A phenylalanine sat at the end of a run of three aromatic residues, in a loop of an ASCH domain-containing protein from Hyphomicrobiales. That protein was the target, and the binder set against this loop and the nearby helices and strands was a nanobody of 120 residues. Nothing was measured experimentally: all structures and binding effects were computed predictions.

Target sequence: MDDLPKLALSIRQPWAWAILHAGKPVENRSWSTNLRGPICIHAAKGMTMAEYAETRQFVWSLGIKDIPAFDAIRRGGIIGVADLVDVVTHHPSPWFFGPYGFVLANPRAVPFISVKGALGLFDWRKNLEISPC

Starting nanobody: QGQLVESGGGLVQPGGSLRLSCADAGDISGISLMAWYRQAPGKERELVARITSLGNKYYADFVKGRFTISRDNAKSTLYLQMNSLKPEDTAMYYCARYDLIDGYITGTYWGQGTRVTVSA

Modelled complex:
Amino acid sequence: MDDLPKLALSIRQPWAWAILHAGKPVENRSWSTNLRGPICIHAAKGMTMAEYAETRQFVWSLGIKDIPAFDAIRRGGIIGVADLVDVVTHHPSPWFFGPYGFVLANPRAVPFISVKGALGLFDWRKNLEISPC
Amino acid sequence: QGQLVESGGGLVQPGGSLRLSCADAGDISGISLMAWYRQAPGKERELVARITSLGNKYYADFVKGRFTISRDNAKSTLYLQMNSLKPEDTAMYYCARYDLIDGYITGTYWGQGTRVTVSA
Repeated sequence: MDDLPKLALSIRQPWAWAILHAGKPVENRSWSTNLRGPICIHAAKGMTMAEYAETRQFVWSLGIKDIPAFDAIRRGGIIGVADLVDVVTHHPSPWFFGPYGFVLANPRAVPFISVKGALGLFDWRKNLEISPC
Repeated sequence: QGQLVESGGGLVQPGGSLRLSCADAGDISGISLMAWYRQAPGKERELVARITSLGNKYYADFVKGRFTISRDNAKSTLYLQMNSLKPEDTAMYYCARYDLIDGYITGTYWGQGTRVTVSA
């Protein structure tokens, strides 16, 4: 825990899984940031069956078949780390929808840490003092 | 309702060209991702090309510069210009629209498809 990045980005599943395990190199946002460096990947708690099904169809269309089942996918906590290396408005990846793309490198899964998410890039340790107690 | 209608398919010789069109009458949200897919008999549907609302384009590796995706704002129409066609391009071609909220897909809509046949 002490070696994990201070800031996290909350990302809805299965998109967070795709960053860590399916080669998704970019996160789509309506906002930009000048922040760079290592961040935690936080899997947002919310996911409806309809959202999951839509995303799975998209993931399958890329030839990726190993997406976890709806009930198996971890939500509501830290699931990995990556480096935020750039924010772009143009990207060649099929995962880029825009208008801003947060370019992520060196994705790595970590043991799950249950913690409440927040908007933007947030200091996830502040939410730990509430969650486990 | 069924708001995507493809046209422009047909029979063409190897090396020939076709221009596919997809009329999008129903997108009032303003932020959508549009794509062409294809499905050959006995195969799964696969992505051919995609264009974002701001004009960013993606092409599958098998396209290799032969196809061009574009959009005509005045006509609310998506196009696929297909040049140097090969027998392997024979498939049903589908237009898709993805509705987006906050960079996430919230809905997917398909046309009925248009058939492309490439044979001598």

The phenylalanine was target F97. Residues were numbered sequentially along each chain, with no antibody convention applied. Each round altered the working design, the best sequence up to that point.

Round 1 made the change I105L in CDR3, where isoleucine lay against target W15, F58 and F97. The prediction was that, if the change went ahead, the working design would be the better binder. Leucine kept W15 and touched target E54 but lost both phenylalanines, and framework Y37 lost its hydrogen bond to target S61. Since the two side chains are isomers, this aromatic patch probably depended on shape as well as hydrophobicity.

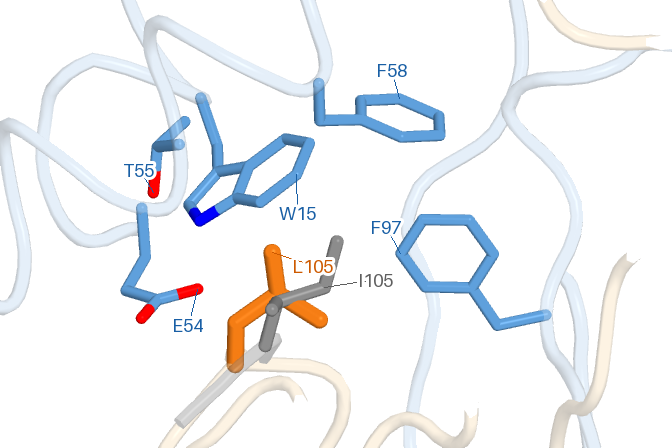
Binder change I105L, with the old side chain in gray, the new in orange, and target W15, E54, F58 and F97 in blue. Only one of the repeated predictions is pictured each time, with dashes for its possible hydrogen bonds; the text counts only contacts that most of the models share.

Round 2 tried T108R, replacing a CDR3 threonine whose backbone and side chain both hydrogen-bonded to target E54. The change was expected to lower affinity. Arginine formed no salt bridge with that glutamate, instead resting against and bonding to target Q57, and binder Y37 again lost its bond. The short threonine apparently met E54 at a more suitable distance.

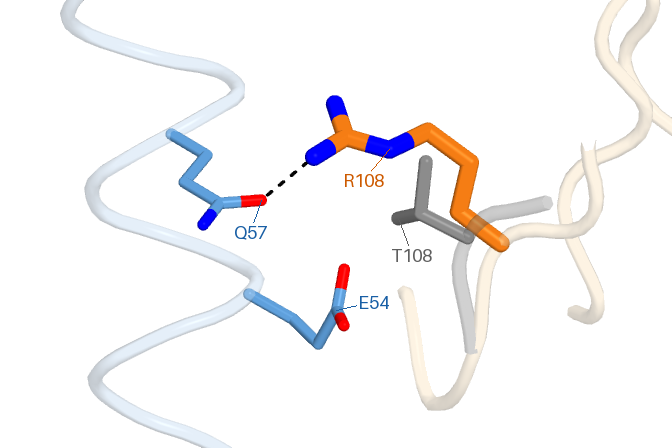
Binder change T108R beside target E54 and Q57.

Round 3 combined R50S+T52S+Y58N+I105N. In CDR2, R50 touched target F58 and bonded to the backbone of target P94, while T52 and Y58 lay against target F97 and P94, respectively. Binder I105 occupied the aromatic patch. The set greatly weakened predicted binding, and the nanobody could not be placed reliably. Removing so much nonpolar contact was a plausible cause, although no single change could be blamed.

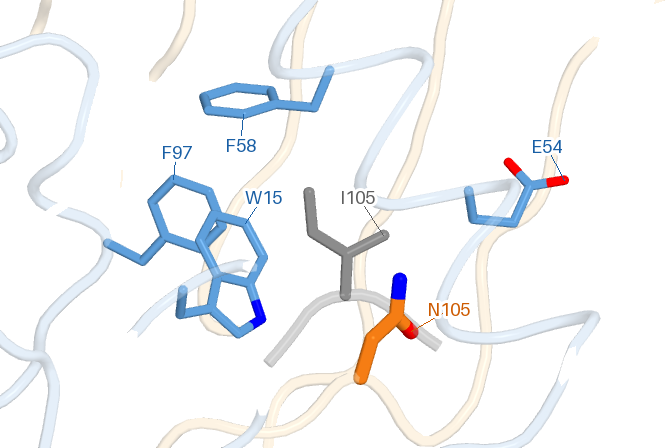
Binder change I105N with target W15, E54, F58 and F97.

Round 4 altered CDR3 with L100M+Y104W+I105F+T108K. Besides the contacts of I105 and T108, this involved L100, which touched target F97, and Y104, which lay against target R12 and W15 and hydrogen-bonded to E27, R29 and the R12 backbone. In the modelled complex, the variant bound far less favorably than the working design. Methionine kept F97 and lysine paired with target E54, but tryptophan made none of the tyrosine's hydrogen bonds. The nanobody shifted, losing its Y37 contacts and the salt bridge from its E44 to target K65. The two bulkier aromatic side chains may have displaced it.

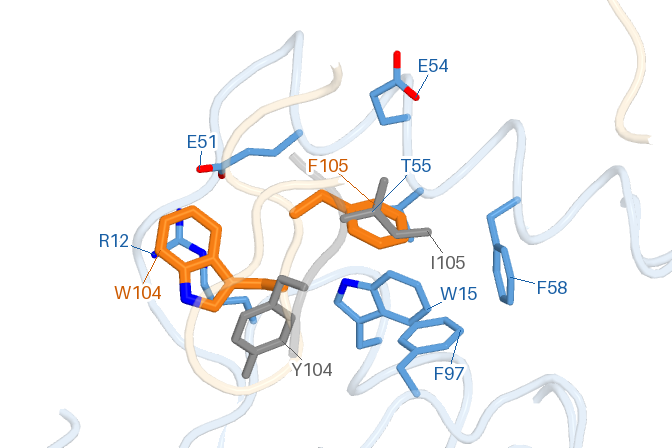
Binder changes I105F and Y104W among target R12, W15, E51, E54, T55 and F97.

Round 5 tested N56R+Y104E+I105L+T108Y, replacing the same residues at 104, 105 and 108 along with CDR2 N56, which bonded to target H90 and touched F96. Had the set been adopted, the working design would have been much the better binder, by prediction. No dependable arrangement of the complex emerged. Leucine at 105 had already fared poorly, and glutamate at 104 might have been repelled by target E27.

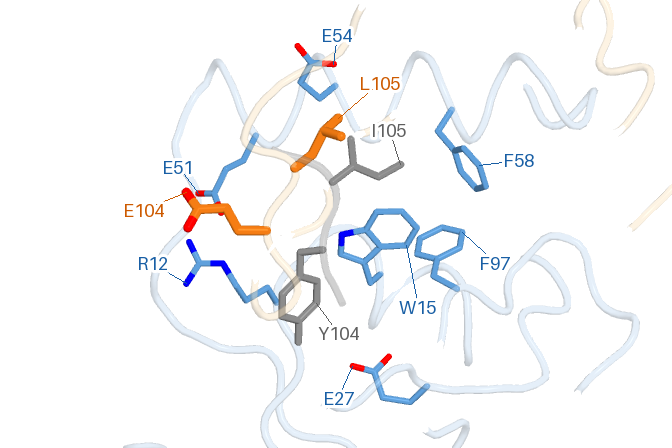
Binder changes Y104E and I105L, laid onto the earlier design's pose, with target R12, W15, E27, F58 and F97.

Round 6 introduced N56S+I101V+Y104F. Binder N56 met target H90 and F96, I101 had no lasting contact, and Y104 held its hydrogen-bond network. The combination was expected to lower affinity. Serine still bonded to H90, and phenylalanine still lay against target R12 and W15, but the network vanished, as did the framework contacts with target S61 and K65. The missing tyrosine hydroxyl was the likeliest cause, though it was not tested alone.

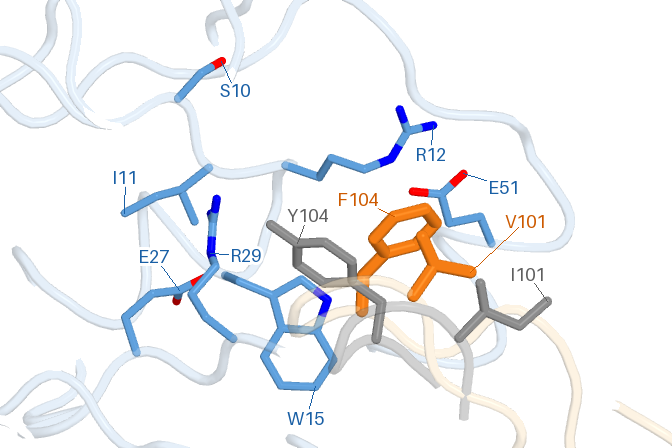
Binder changes Y104F and I101V with target R12, W15, E27, R29 and E51.

Round 7 made T52R+Y104W+I105N, at binder positions that touched target F97, the polar site around R12, and the aromatic patch, respectively. These changes sharply weakened computed binding and left the nanobody's position uncertain. Putting polar side chains against aromatic rings probably compounded the loss of the hydroxyl.

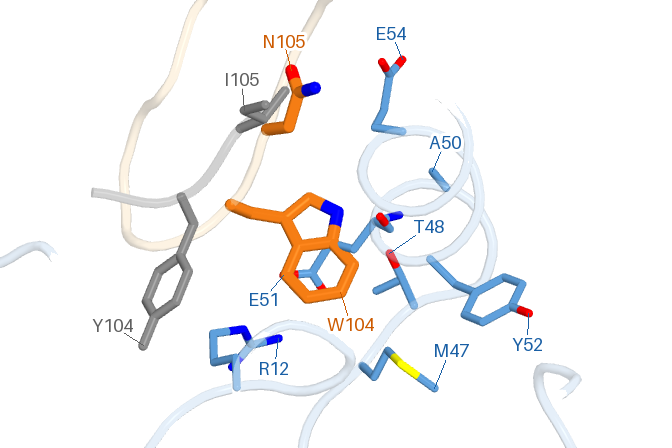
Binder changes Y104W and I105N, laid onto the earlier design's pose, near target R12, E51 and E54.

Round 8 tried T52Y+Y98I+Y104R. Binder T52 had touched target F97, Y98 in CDR3 had touched target F58, and Y104 had bonded to target R12, E27 and R29. The variant was predicted to bind less favorably than the working design. The new tyrosine reached both phenylalanines, but isoleucine lost F58, and the nanobody moved, breaking its contacts with target S61 and K65. The new arginine lay close to target R12, so repulsion between positive charges may have contributed.

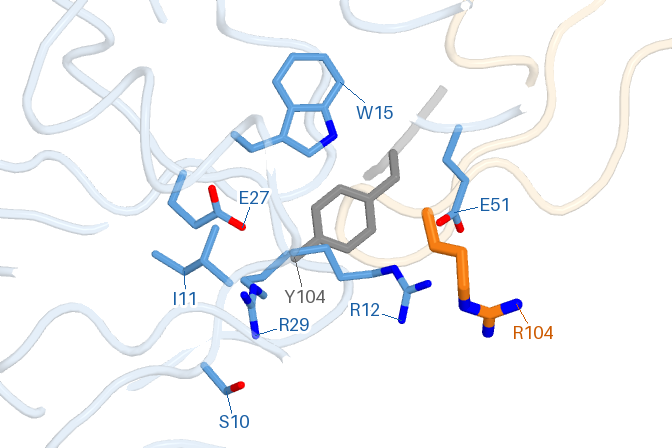
Binder change Y104R with target R12, W15, E27 and R29.

Round 9 isolated Y58S, replacing the binder ring that rested on target P94. If this change were made, the working design was predicted to remain the stronger binder. Serine found no stable partner. Aromatic faces stack well on proline rings, and a serine was presumably too small to substitute.

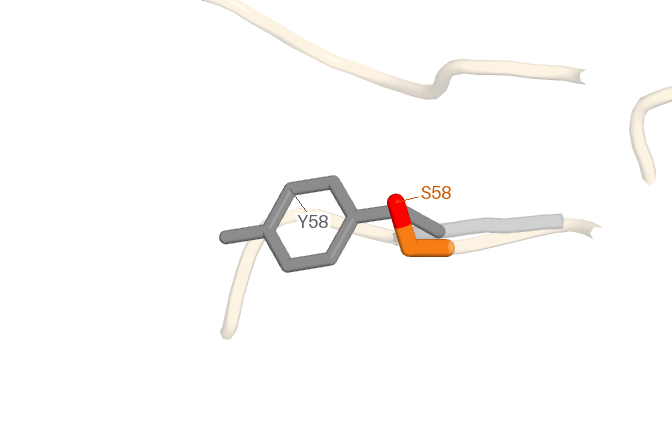
Binder change Y58S, with the old binder laid onto the new pose and no target residue near enough to draw.

Round 10 combined N56H+Y58A+Y98F+Y104F, whose original side chains met target H90, P94, F58 and the R12 site, respectively. The set was expected to lower affinity greatly. No trustworthy contacts could be assigned, but the variant lacked both the ring at 58 and the hydroxyl at 104, and those losses may have added up.

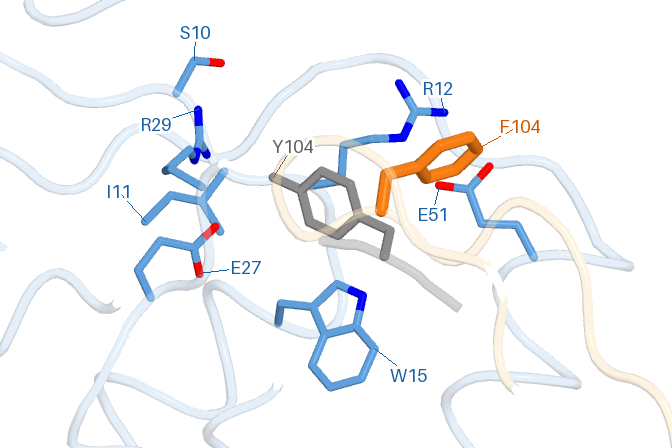
Binder change Y104F beside target R12, W15, E27 and R29.

Round 11 made L54G+N56S+D102N. Binder L54 in CDR2 lay against target P99, N56 met target H90 and F96, and D102 in CDR3 only grazed target N28 and S30. The changes strengthened predicted binding, and all three entered the working design, which until then had been the starting sequence. Glycine gave up P99 but bonded through its backbone to H90, while serine bonded to the backbone of target H91. Binder T52 and Y58 gained contacts with target F96 and S93, respectively, and N102 stayed peripheral. Smaller residues may have let CDR2 settle closer to the target loop, although the credit could not be divided.

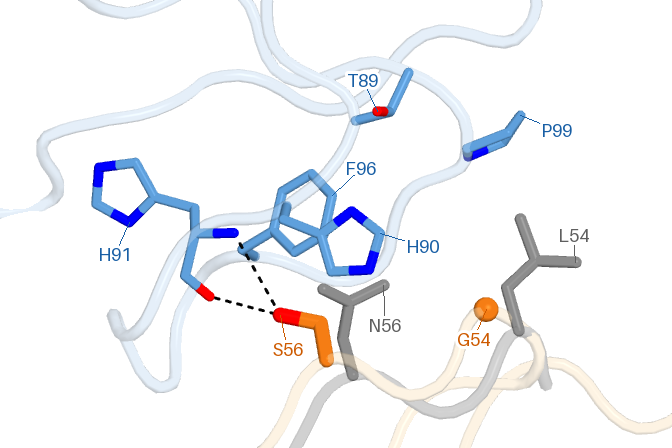
Binder changes N56S and L54G with target H90, H91, F96 and P99.

Round 12 tested G107R, at a CDR3 glycine that just brushed target E54. In the computed complex, the variant bound more favorably than the working design and replaced it. Arginine also only brushed E54, and binder Y37 lost its bond to target S61, so the contacts did not explain the gain. Longer-range attraction to the glutamate was one possibility.

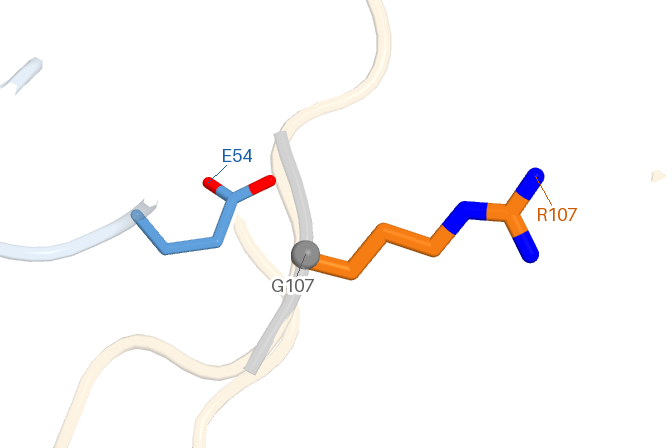
Binder change G107R near target E54.

Round 13 introduced G55I+S56I+Y98H+I105R. Binder G55 skimmed target H90, S56 engaged target H90, H91 and F96, and Y98 and I105 shared the aromatic patch. Were these changes accepted, the working design was predicted to be by far the better binder. The variant had no well-defined placement. Burying a charge among aromatic rings and crowding CDR2 with branched side chains were both plausible penalties.

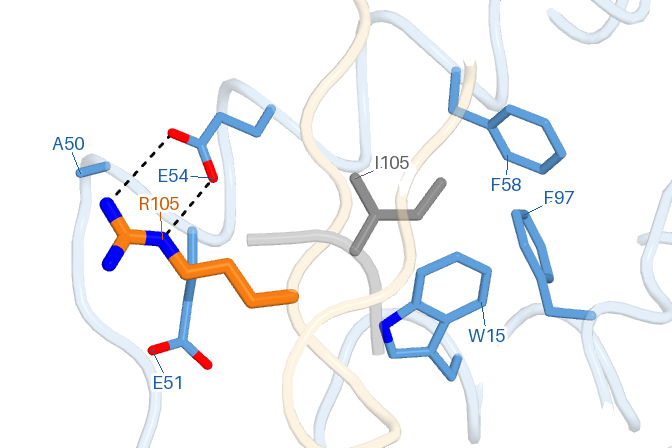
Binder change I105R with target W15, E54, F58 and F97.

Round 14 made I28T+L33P+K57I+D99N. Binder L33 in CDR1 touched target F97, K57 made glancing contact with target H91 and P92, and I28 and D99 had no regular partners. The set was expected to raise affinity and was carried forward. Proline retained F97, which binder Y98 now reached too, while the other three new residues made little or no contact. Proline may have stiffened CDR1, or removing charges may have helped indirectly, but the contacts left the cause open.

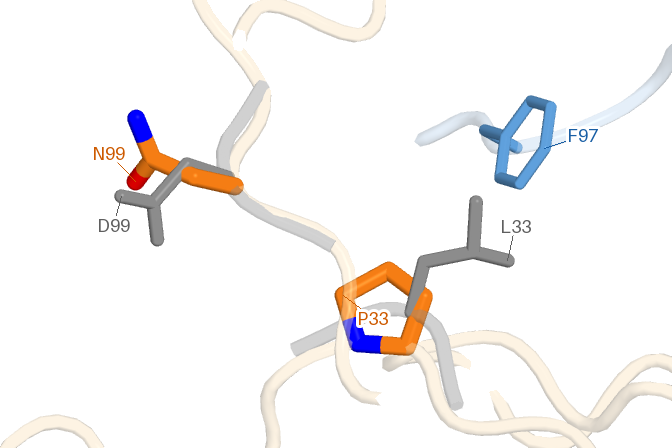
Binder changes L33P and D99N with target F97.

Round 15 tried G30I+S32Y+Y98H+N99R. Of the original residues, only Y98 consistently touched the target, at F58 and F97. The changes left predicted binding essentially unchanged and were not kept. Histidine made only faint contact with F97, and the other three stayed clear of the target. The hydrogen bond to target H90 passed from binder G54 to S56. The tyrosine at 98 seemed dispensable here, unless its companions masked a loss.

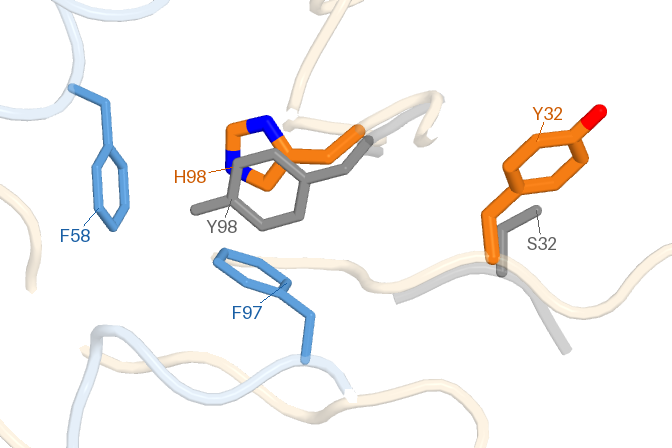
Binder changes Y98H and S32Y with target F58 and F97.

Round 16 tested R50S+T52V+I57L. By then, binder R50 bonded to the backbone of target S93, P94 and F96 and touched F97. Binder T52 lay against F96 and F97, and I57 grazed target P92. In the modelled complex, the variant bound about as favorably as the working design, which was retained. Serine lost the arginine's contacts and binder P33 lost F97, while valine kept both phenylalanines and leucine stayed marginal. Valine, shaped like threonine but more hydrophobic, may have compensated, or the arginine's bonds may have been worth little.

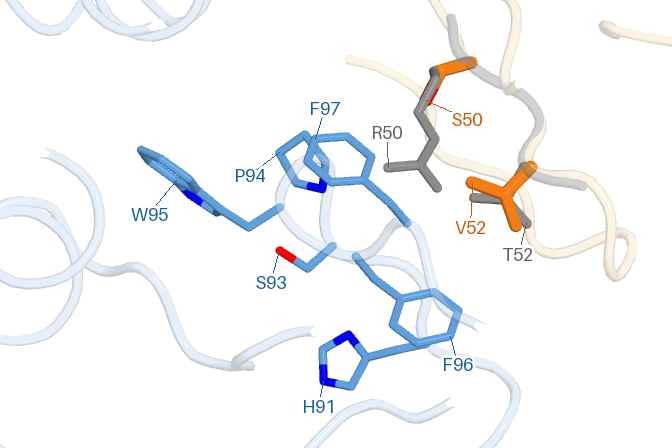
Binder changes R50S and T52V along target S93, P94, F96 and F97.

Round 17 examined N99R alone, at a CDR3 position without a persistent target contact. If it went ahead, the variant was predicted to match the working design, so it was not adopted. Arginine found no partner either. Binder L47 gained contact with target S61, and the bond to target H90 again moved from binder G54 to S56, adjustments that apparently balanced out.

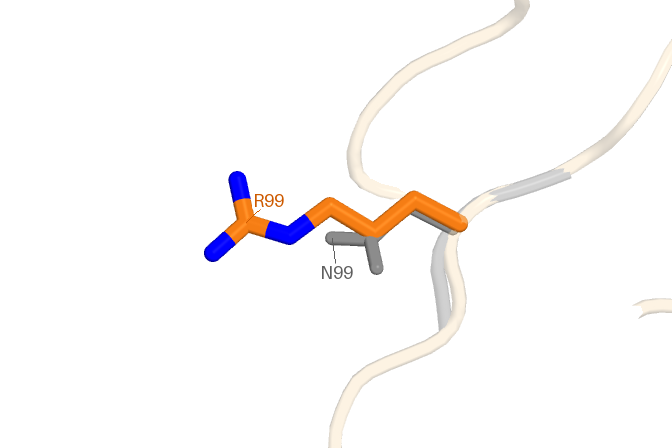
Binder change N99R, with no target residue close enough to draw.

The best design was therefore that of round 14, carrying I28T+L33P+L54G+N56S+K57I+D99N+D102N+G107R. It was predicted to bind far better than the starting nanobody, through a confidently modelled interface.

Final nanobody: QGQLVESGGGLVQPGGSLRLSCADAGDTSGISPMAWYRQAPGKERELVARITSGGSIYYADFVKGRFTISRDNAKSTLYLQMNSLKPEDTAMYYCARYNLINGYITRTYWGQGTRVTVSA

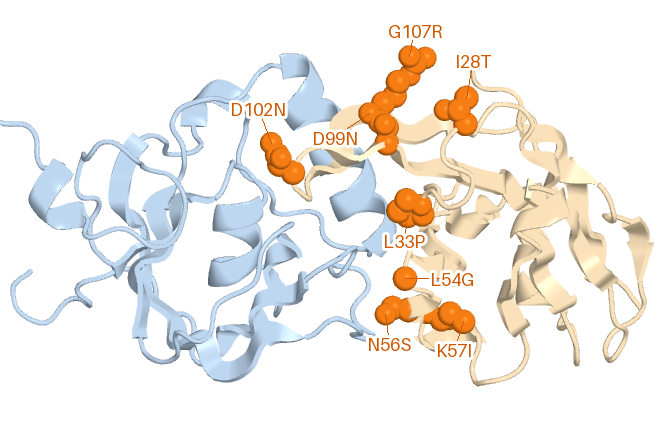
The whole final complex, with the target in pale blue, the binder in pale orange, and side chains that differ from the start as orange spheres.

Overall, the predictions favored a binder that kept its CDR3 anchors and fitted CDR2 closely to the target loop. Single changes supported isoleucine at 105 against target W15, F58 and F97, threonine at 108 for bonding to target E54, and an aromatic ring at 58 over target P94. They also supported arginine at 107, for reasons that remained unclear. Tyrosine at 104 supplied a ring for target R12 and W15 and a hydroxyl for the polar site beside E27 and R29. Every variant lacking it fared worse, although each carried other changes.

Around these anchors, the favored designs covered target F97 with binder P33, T52 and L100 and placed small residues at binder 54 and 56, beside target H90 and H91, a preference seen only in combination. Binder position 99 appeared tolerant, as did 50 and 98 in certain combinations. The predictions argued against polar, charged or differently shaped side chains at 105, any replacement tried at 104, long side chains at 108, and trimming away the ring at 58.